User: How does a nanobody grip a helical surface where hydrophobic side chains lie among both acidic and basic ones? The target is bacterial tRNA 2-thiouridine synthesizing protein A.

Target: MRWDAGRMGCGELIVGLKQRLATLPPGSSLELLAEDPGVSEDLPAWCRLTGHRLVEAHPPRYVIEPRKEA

Starting nanobody: QVQLVESGGGLVQAGGSLRLSCAASGFTVSRASSGWYRQAPGKEREFVAAILSSSGSTYYADSVKGRFTISRDNAKNTVYLQMNSLKPEDTAVYYCAVDLRSEDNPHYGKLYWGQGTQVTVSS

The predicted pose of the binder on its target:
């Protein structure tokens, strides 16, 4: 799944990310394009706090894999 | 040295309220993302709530949304969990955690945990 969030603020972005990750089949990942400067700090933290795997982080591009067993 | 000390747990009747505190030392709460977790006996630890450092945005597990509120007080270097409309199924040890990032790369970080505080909700 690929999502171009543009300059969406990171608060709204992470809500949308949670919703999209919940729709992913097992073994799938989401490619995110996010230009908001706060995402580079908040998204890795959110992944660690919630247990999602941050596979790649090269701003503005991120790849997230949901953890099904957590 | 990073230290988190939870307090405010106790015994409360169903429908009641409690406020948990997580006093932090060794880092500044306003510069770190924080979370609350809980673990009932014989069950896996589960995510309850998070507050993110950059945006200040909050996120909740579906089971507590609308009943629990995470917040922080930067002057006191403390994170809170306000728990309202408590149910017996909320009975657990509650832990706070902080996400401390690597100085060089924000996608690297580590969770640091408090000791936990017991919350017991009687029917």
């Amino acid at each position: 799944m690929r999502w171009d969030a543009g300059r969406m603020g990171c608060g709204e972005l992470i809500v949308g990310l949670k919703q999209r990750l919940a729709t992913l089949p097992p073994g799938s990942s989401l490619e995110l394009l996010a230009e908001d400067p706060g995402v580079s700090e908040d998204l890795p933290a959110w992944c660690r706090l919630t247990g999602h795997r941050l596979v790649e982080a090269h701003p503005p591009r991120y790849v997230i894999e949901p953890r099904k067993e957590a | 040295q990073v230290q988190l000390v939870e307090s405010g747990g106790g015994l409360v009747q169903a429908g009641g309220s409690l406020r948990l505190s997580c006093a932090a030392s060794g880092f500044t709460v306003s510069r770190a993302s924080s979370g609350w977790y809980r673990q009932a006996p014989g069950k896996e630890r589960e995510f309850v709530a998070a507050i993110l450092s950059s945006s200040g945005s909050t996120y909740y597990a579906d089971s507590v949304k609308g009943r629990f509120t995470i917040s922080r007080d930067n002057a006191k270097n403390t994170v809170y969990l306000q728990m309202n409309s408590l149910k017996p199924e909320d009975t657990a040890v509650y832990y706070c955690a902080v996400d401390l990032r690597s100085e060089d790369n924000p996608h690297y970080g580590k969770l640091y945990w408090g000791q936990g505080t017991q919350v017991t909700v009687s029917s």

Model: It has to cover the nonpolar patches while leaving each charge a partner or access to water. Every structure and outcome here is computed, so treat them as plausible estimates rather than measurements.

User: The first round is R101G, in CDR3. What does the arginine do?

Model: It lies against target Glu41 and forms a salt bridge with it. The edit ranks worse, so the start remains the current lead. Glycine only grazes target Arg48, and binder His107 loses its backbone hydrogen bond to that residue. The missing charge pair probably matters, and glycine may also loosen the loop.

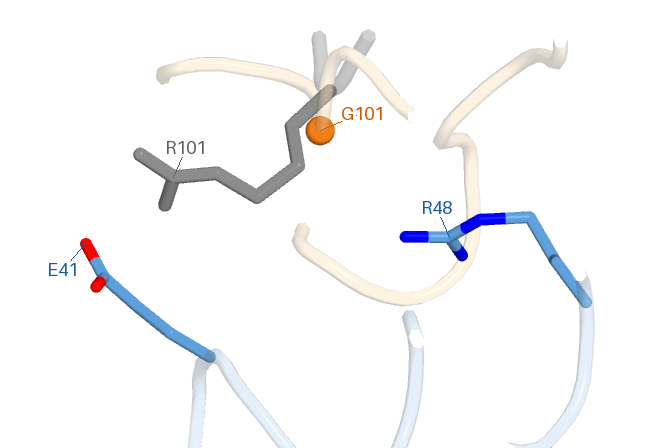
R101G near target Glu41 and Arg48, with the old side chain gray, the new one orange and target residues blue. In every panel, a dashed line is a polar contact in that particular model; a bond that most other predictions lack is treated as absent in the text.

User: What about S34A/D99E/G109R?

Model: In CDR3, Asp99 pairs with target Arg48 and rests on Ala45 and Leu49. Binder Ser34 and Gly109 skim target Leu49 and Arg48, respectively. The predicted effect is negative. No reliable bound arrangement emerges, so contacts cannot explain the loss.

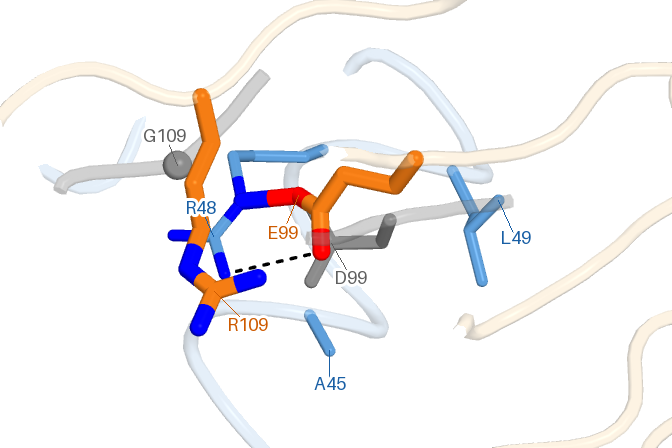
D99E and G109R with target Ala45, Arg48 and Leu49.

User: And S34D/S53G/G109Y, one edit in each CDR?

Model: All three original residues make marginal contact, Ser53 with target Glu41 and Asp42. The combination is predicted to be neutral and is not kept. Tyr109 settles against target Arg48, perhaps offsetting losses that include the binder's Arg101 salt bridge and His107 hydrogen bond.

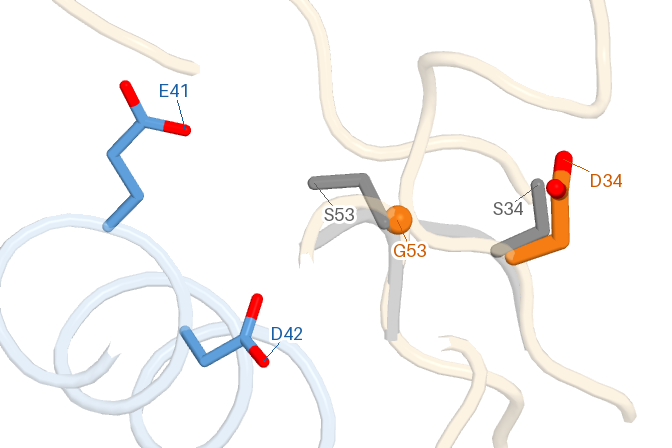
S53G and S34D with target Glu41 and Asp42.

User: How does S34D/G35I/Y108F fare?

Model: Ser34 and Gly35 in CDR1 brush target Leu49, and Tyr108 in CDR3 brushes target Arg48. This ranks far worse, and its placement is uncertain. Isoleucine may not fit where glycine sits, but that edit is not isolated.

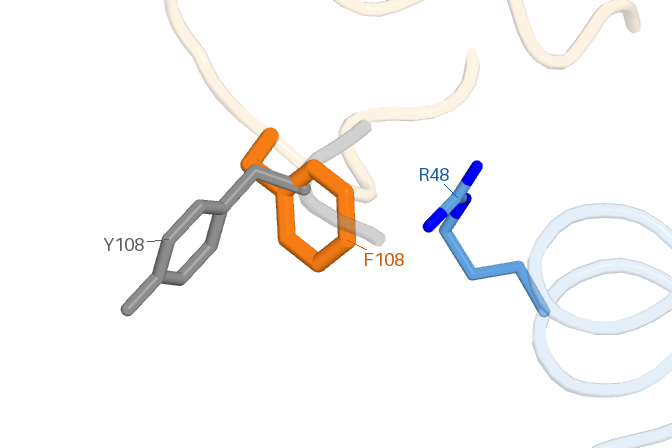
Y108F beside target Arg48, with the variant laid onto the earlier design's pose.

User: What does S33Q/R101E/G109N do?

Model: Ser33 in CDR1 grazes target Asp42, Ala45 and Leu49, while binder Arg101 pairs with Glu41 and Gly109 skims Arg48. The predicted effect is strongly negative, leaving no trustworthy complex. Reversing the charge beside target Glu41 plausibly causes repulsion, though the other edits may contribute.

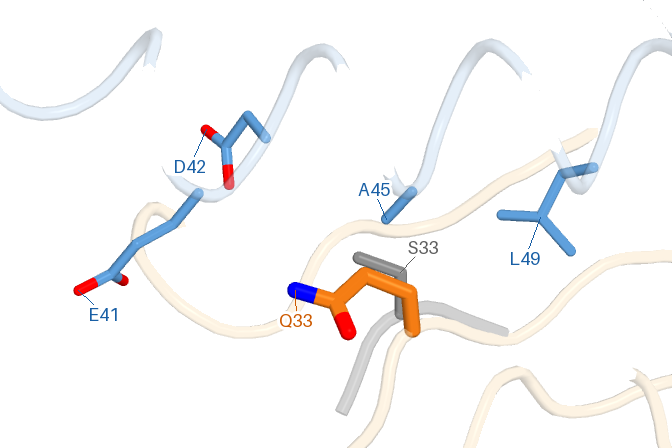
S33Q with target Glu41, Asp42, Ala45 and Leu49.

User: What happens with L52N alone?

Model: Leu52 in CDR2 nestles against target Asp42 and Trp46. The predicted loss is large, with no dependable placement. Asparagine is similar in size but polar, which suggests that the tryptophan needs a nonpolar neighbor.

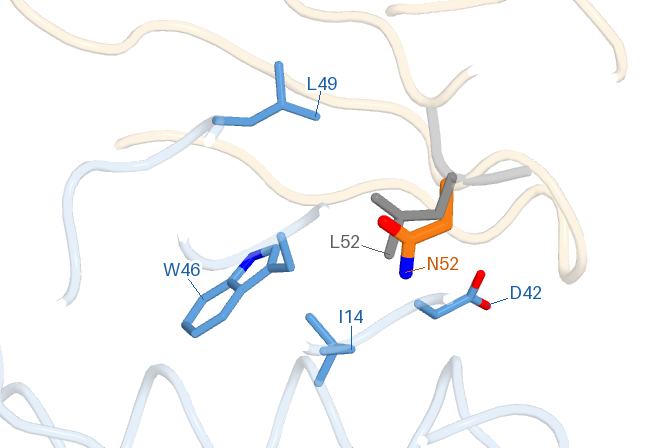
L52N with target Ile14, Asp42, Trp46 and Leu49.

User: And K110R?

Model: Lys110 in CDR3 hardly reaches target Arg48. The edit ranks about the same and is dropped. Arginine makes equally little contact, so this position is probably peripheral.

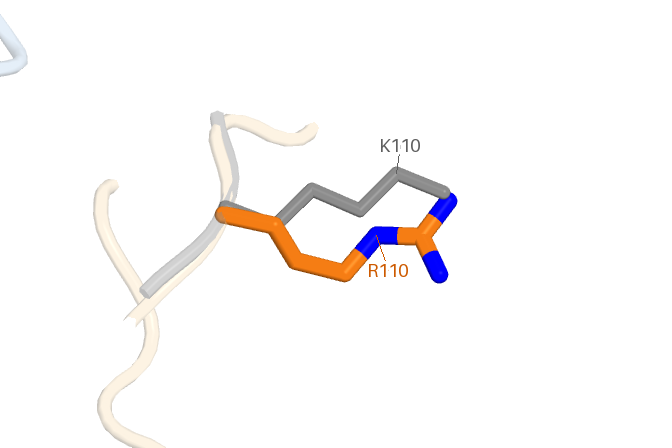
K110R, with no target residue close enough to draw.

User: What about S54M, in CDR2?

Model: Ser54 hydrogen bonds through its backbone to target Asp42. Methionine is predicted to be neutral, leaving the current lead unchanged. It preserves that bond and leans on target Glu41 and Asp42, charged partners that may offer a long greasy chain little.

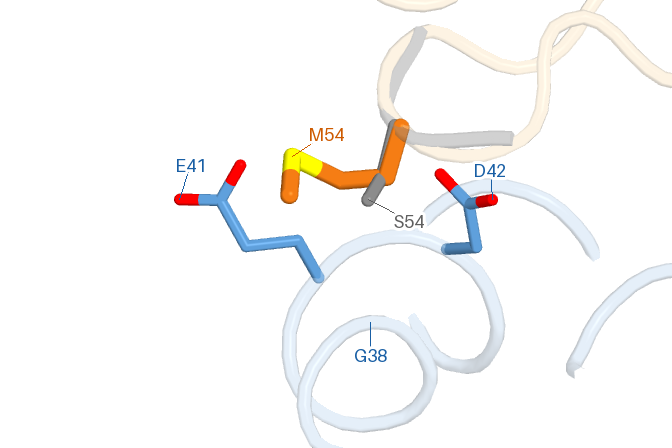
S54M with target Gly38, Glu41 and Asp42.

User: How does S34Y/S53N/H107M compare?

Model: Binder Ser34 skims target Leu49, and Ser53 skims Glu41 and Asp42. His107 in CDR3 rests on target Ala57, its backbone bonded to Arg48. The predicted gain is large, making this the current lead. Asn53 hydrogen bonds to target Glu41, while Met107 keeps the backbone bond and covers target Pro44, Ala57 and Pro59, a nonpolar patch suited to methionine. Binder Tyr34 stays marginal. Both new interactions may help, but no edit is isolated.

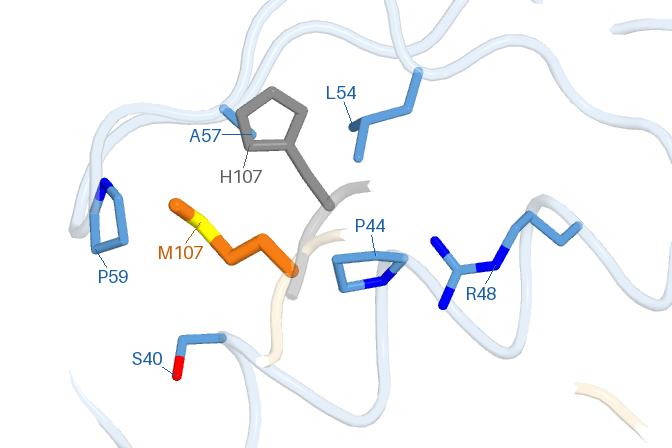
H107M with target Ser40, Pro44, Arg48, Ala57 and Pro59.

User: What does N53D do to that design?

Model: It replaces the amide bonded to target Glu41. The edit ranks worse. Aspartate cannot donate that hydrogen bond and puts like charges together, which probably outweighs a new contact between binder Pro106 and target Ser40.

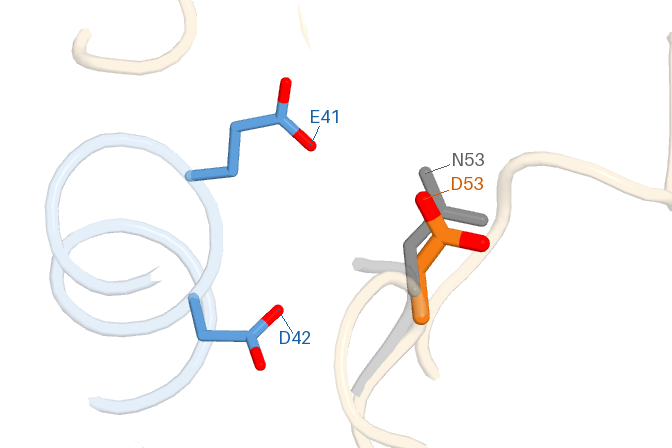
N53D with target Glu41 and Asp42.

User: And S102D, in CDR3?

Model: Ser102 has no consistent contact with the target. The edit is predicted to be beneficial and joins the current lead. Aspartate has none either, although binder Tyr59 now touches and hydrogen bonds to target Glu69. Local contacts do not explain the gain.

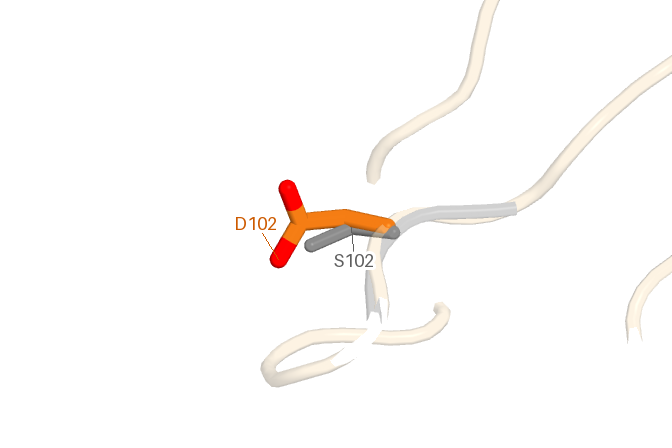
S102D, with no target residue close enough to draw.

User: What about L52F/D99S/Y108E?

Model: Binder Leu52 now touches target Ile14, Asp42 and Trp46. Asp99 pairs with target Arg48, which Tyr108 grazes. Together the edits rank far worse. Phe52 additionally reaches target Ala45 and Leu49, while Ser99 offers Arg48 a hydrogen bond in place of the salt bridge. The lost charge pair or crowding by the ring could be responsible.

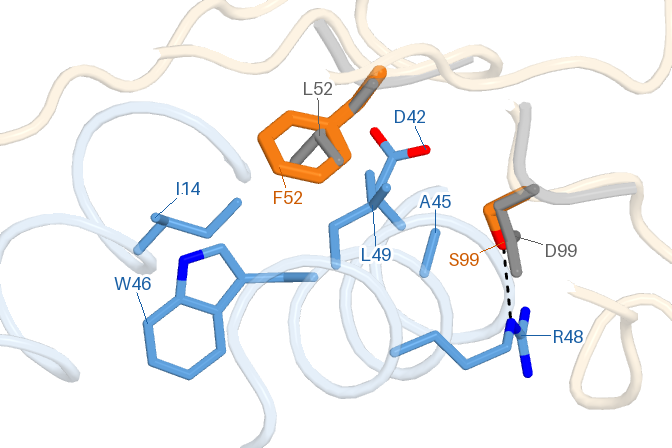
L52F and D99S with target Ile14, Asp42, Trp46, Arg48 and Leu49.

User: How does Y34S/D104Y/M107Y fare?

Model: Binder Tyr34 skims target Leu49, Asp104 has no stable partner, and Met107 contacts target Arg48 and Ala57. A large predicted loss follows. Ser34 and Tyr104 engage no more than their predecessors, and Tyr107 keeps the backbone bond while covering target Ser40, Ala57 and Pro59. Elsewhere, contacts with target Glu69 and Ala70 disappear. The rigid ring may shift the binder, but the cause is unclear.

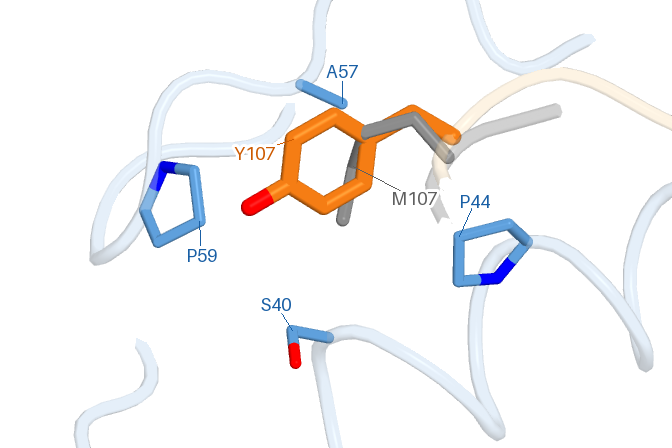
M107Y with target Ser40, Pro44, Ala57 and Pro59.

User: And S33L on its own?

Model: Binder Ser33 lightly touches target Ala45 and Leu49. Leucine is predicted to be strongly deleterious, and the binder finds no convincing position. Although those neighbors are nonpolar, there is probably too little room for a larger side chain.

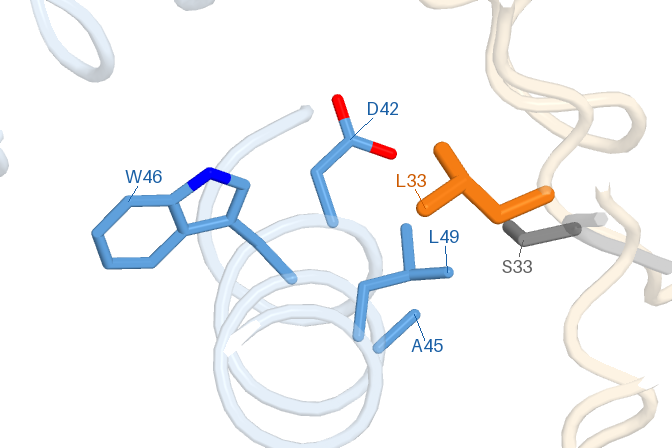
S33L with target Asp42, Ala45, Trp46 and Leu49.

User: What does D99E do alone?

Model: Asp99 lies against target Ala45, Arg48 and Leu49, salt bridged to the arginine. The edit ranks far worse, even though glutamate keeps all those contacts. Binder Arg31 gains a salt bridge to target Glu41, while CDR2 loses contacts with target Cys10 and Gly11. The extra methylene may push the binder out of register.

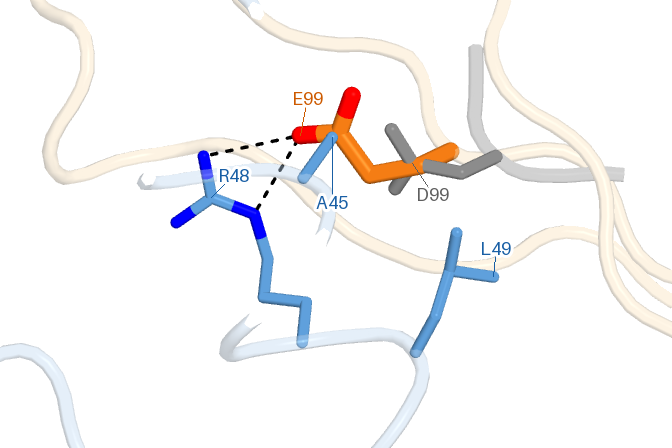
D99E with target Ala45, Arg48 and Leu49.

User: What about S54A?

Model: Ser54 now rests on target Glu41, its backbone still bonded to Asp42. The predicted effect is positive, and the edit enters the current lead. Alanine keeps both contacts and adds target Gly38, while binder Asn53 gains a backbone bond to Asp42. Since methionine is neutral in an earlier design, a compact fit seems more relevant than hydrophobicity alone.

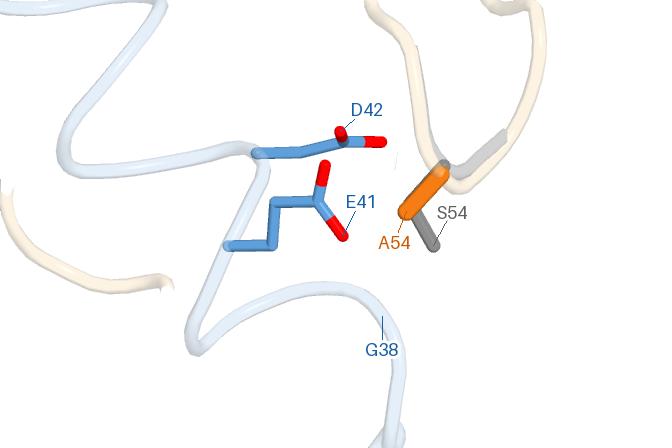
S54A with target Gly38, Glu41 and Asp42.

User: And S33D/G35Y/L52P?

Model: Binder Ser33 and Gly35 both graze target Leu49, and Leu52 sits on target Asp42 and Trp46. The predicted loss is large, with no reliable complex. Proline could distort CDR2, and either CDR1 edit could crowd the interface.

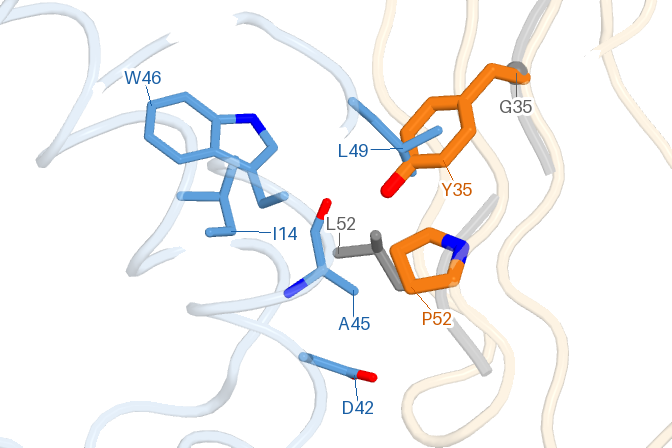
L52P and G35Y with target Asp42, Trp46 and Leu49, with the variant laid onto the earlier design's pose.

User: How does S33V/M107W/Y108D compare?

Model: Met107 covers target Ser40, Pro44, Ala57 and Pro59. Binder Ser33 skims target Ala45 and Leu49, and Tyr108 skims Arg48. This ranks far worse, and its contacts are uncertain. Added bulk at position 33 or 107 is a plausible cause, but the edits cannot be separated.

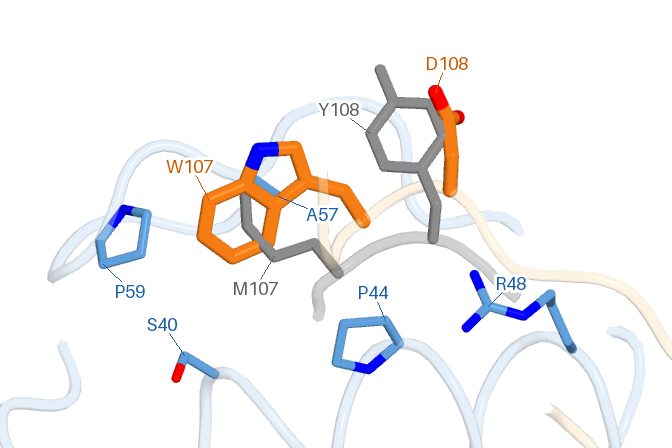
M107W and Y108D with target Ser40, Pro44, Arg48, Ala57 and Pro59.

User: Which design is best overall?

Model: The one carrying S34Y/S53N/S54A/S102D/H107M. It ranks far better than the start, with a confidently predicted interface.

Final nanobody: QVQLVESGGGLVQAGGSLRLSCAASGFTVSRASYGWYRQAPGKEREFVAAILNASGSTYYADSVKGRFTISRDNAKNTVYLQMNSLKPEDTAVYYCAVDLRDEDNPMYGKLYWGQGTQVTVSS

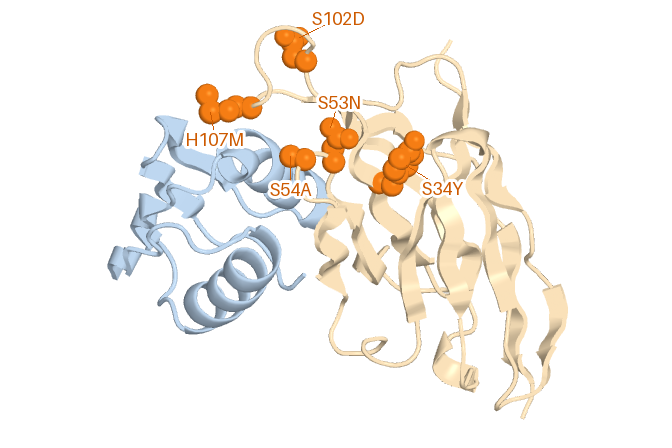
The final complex, with the target pale blue, the binder pale orange and side chains that differ from the start as orange spheres.

User: So what does this target want from a binder?

Model: The predictions favor nonpolar cover in the middle: binder Leu52 and Tyr59 on target Trp46, and framework Tyr37 and Phe47 on target Leu49 and Thr50. Around that, they favor matched charges, with binder Asp99, Arg101 and Asp62 facing target Arg48, Glu41 and Lys18, respectively.

In the best design, CDR2 meets target Glu41 and Asp42 with neutral hydrogen bond donors, Asn53 and Ser55, flanking a compact Ala54. Flexible Met107 covers the target's proline and alanine patch, though its own contribution is not isolated, and binder Asp102 is favored for unclear reasons.

The predictions disfavor a polar replacement for Leu52, an acid at 53, bulk at 33, removing Arg101, and lengthening Asp99 even when its charge is kept.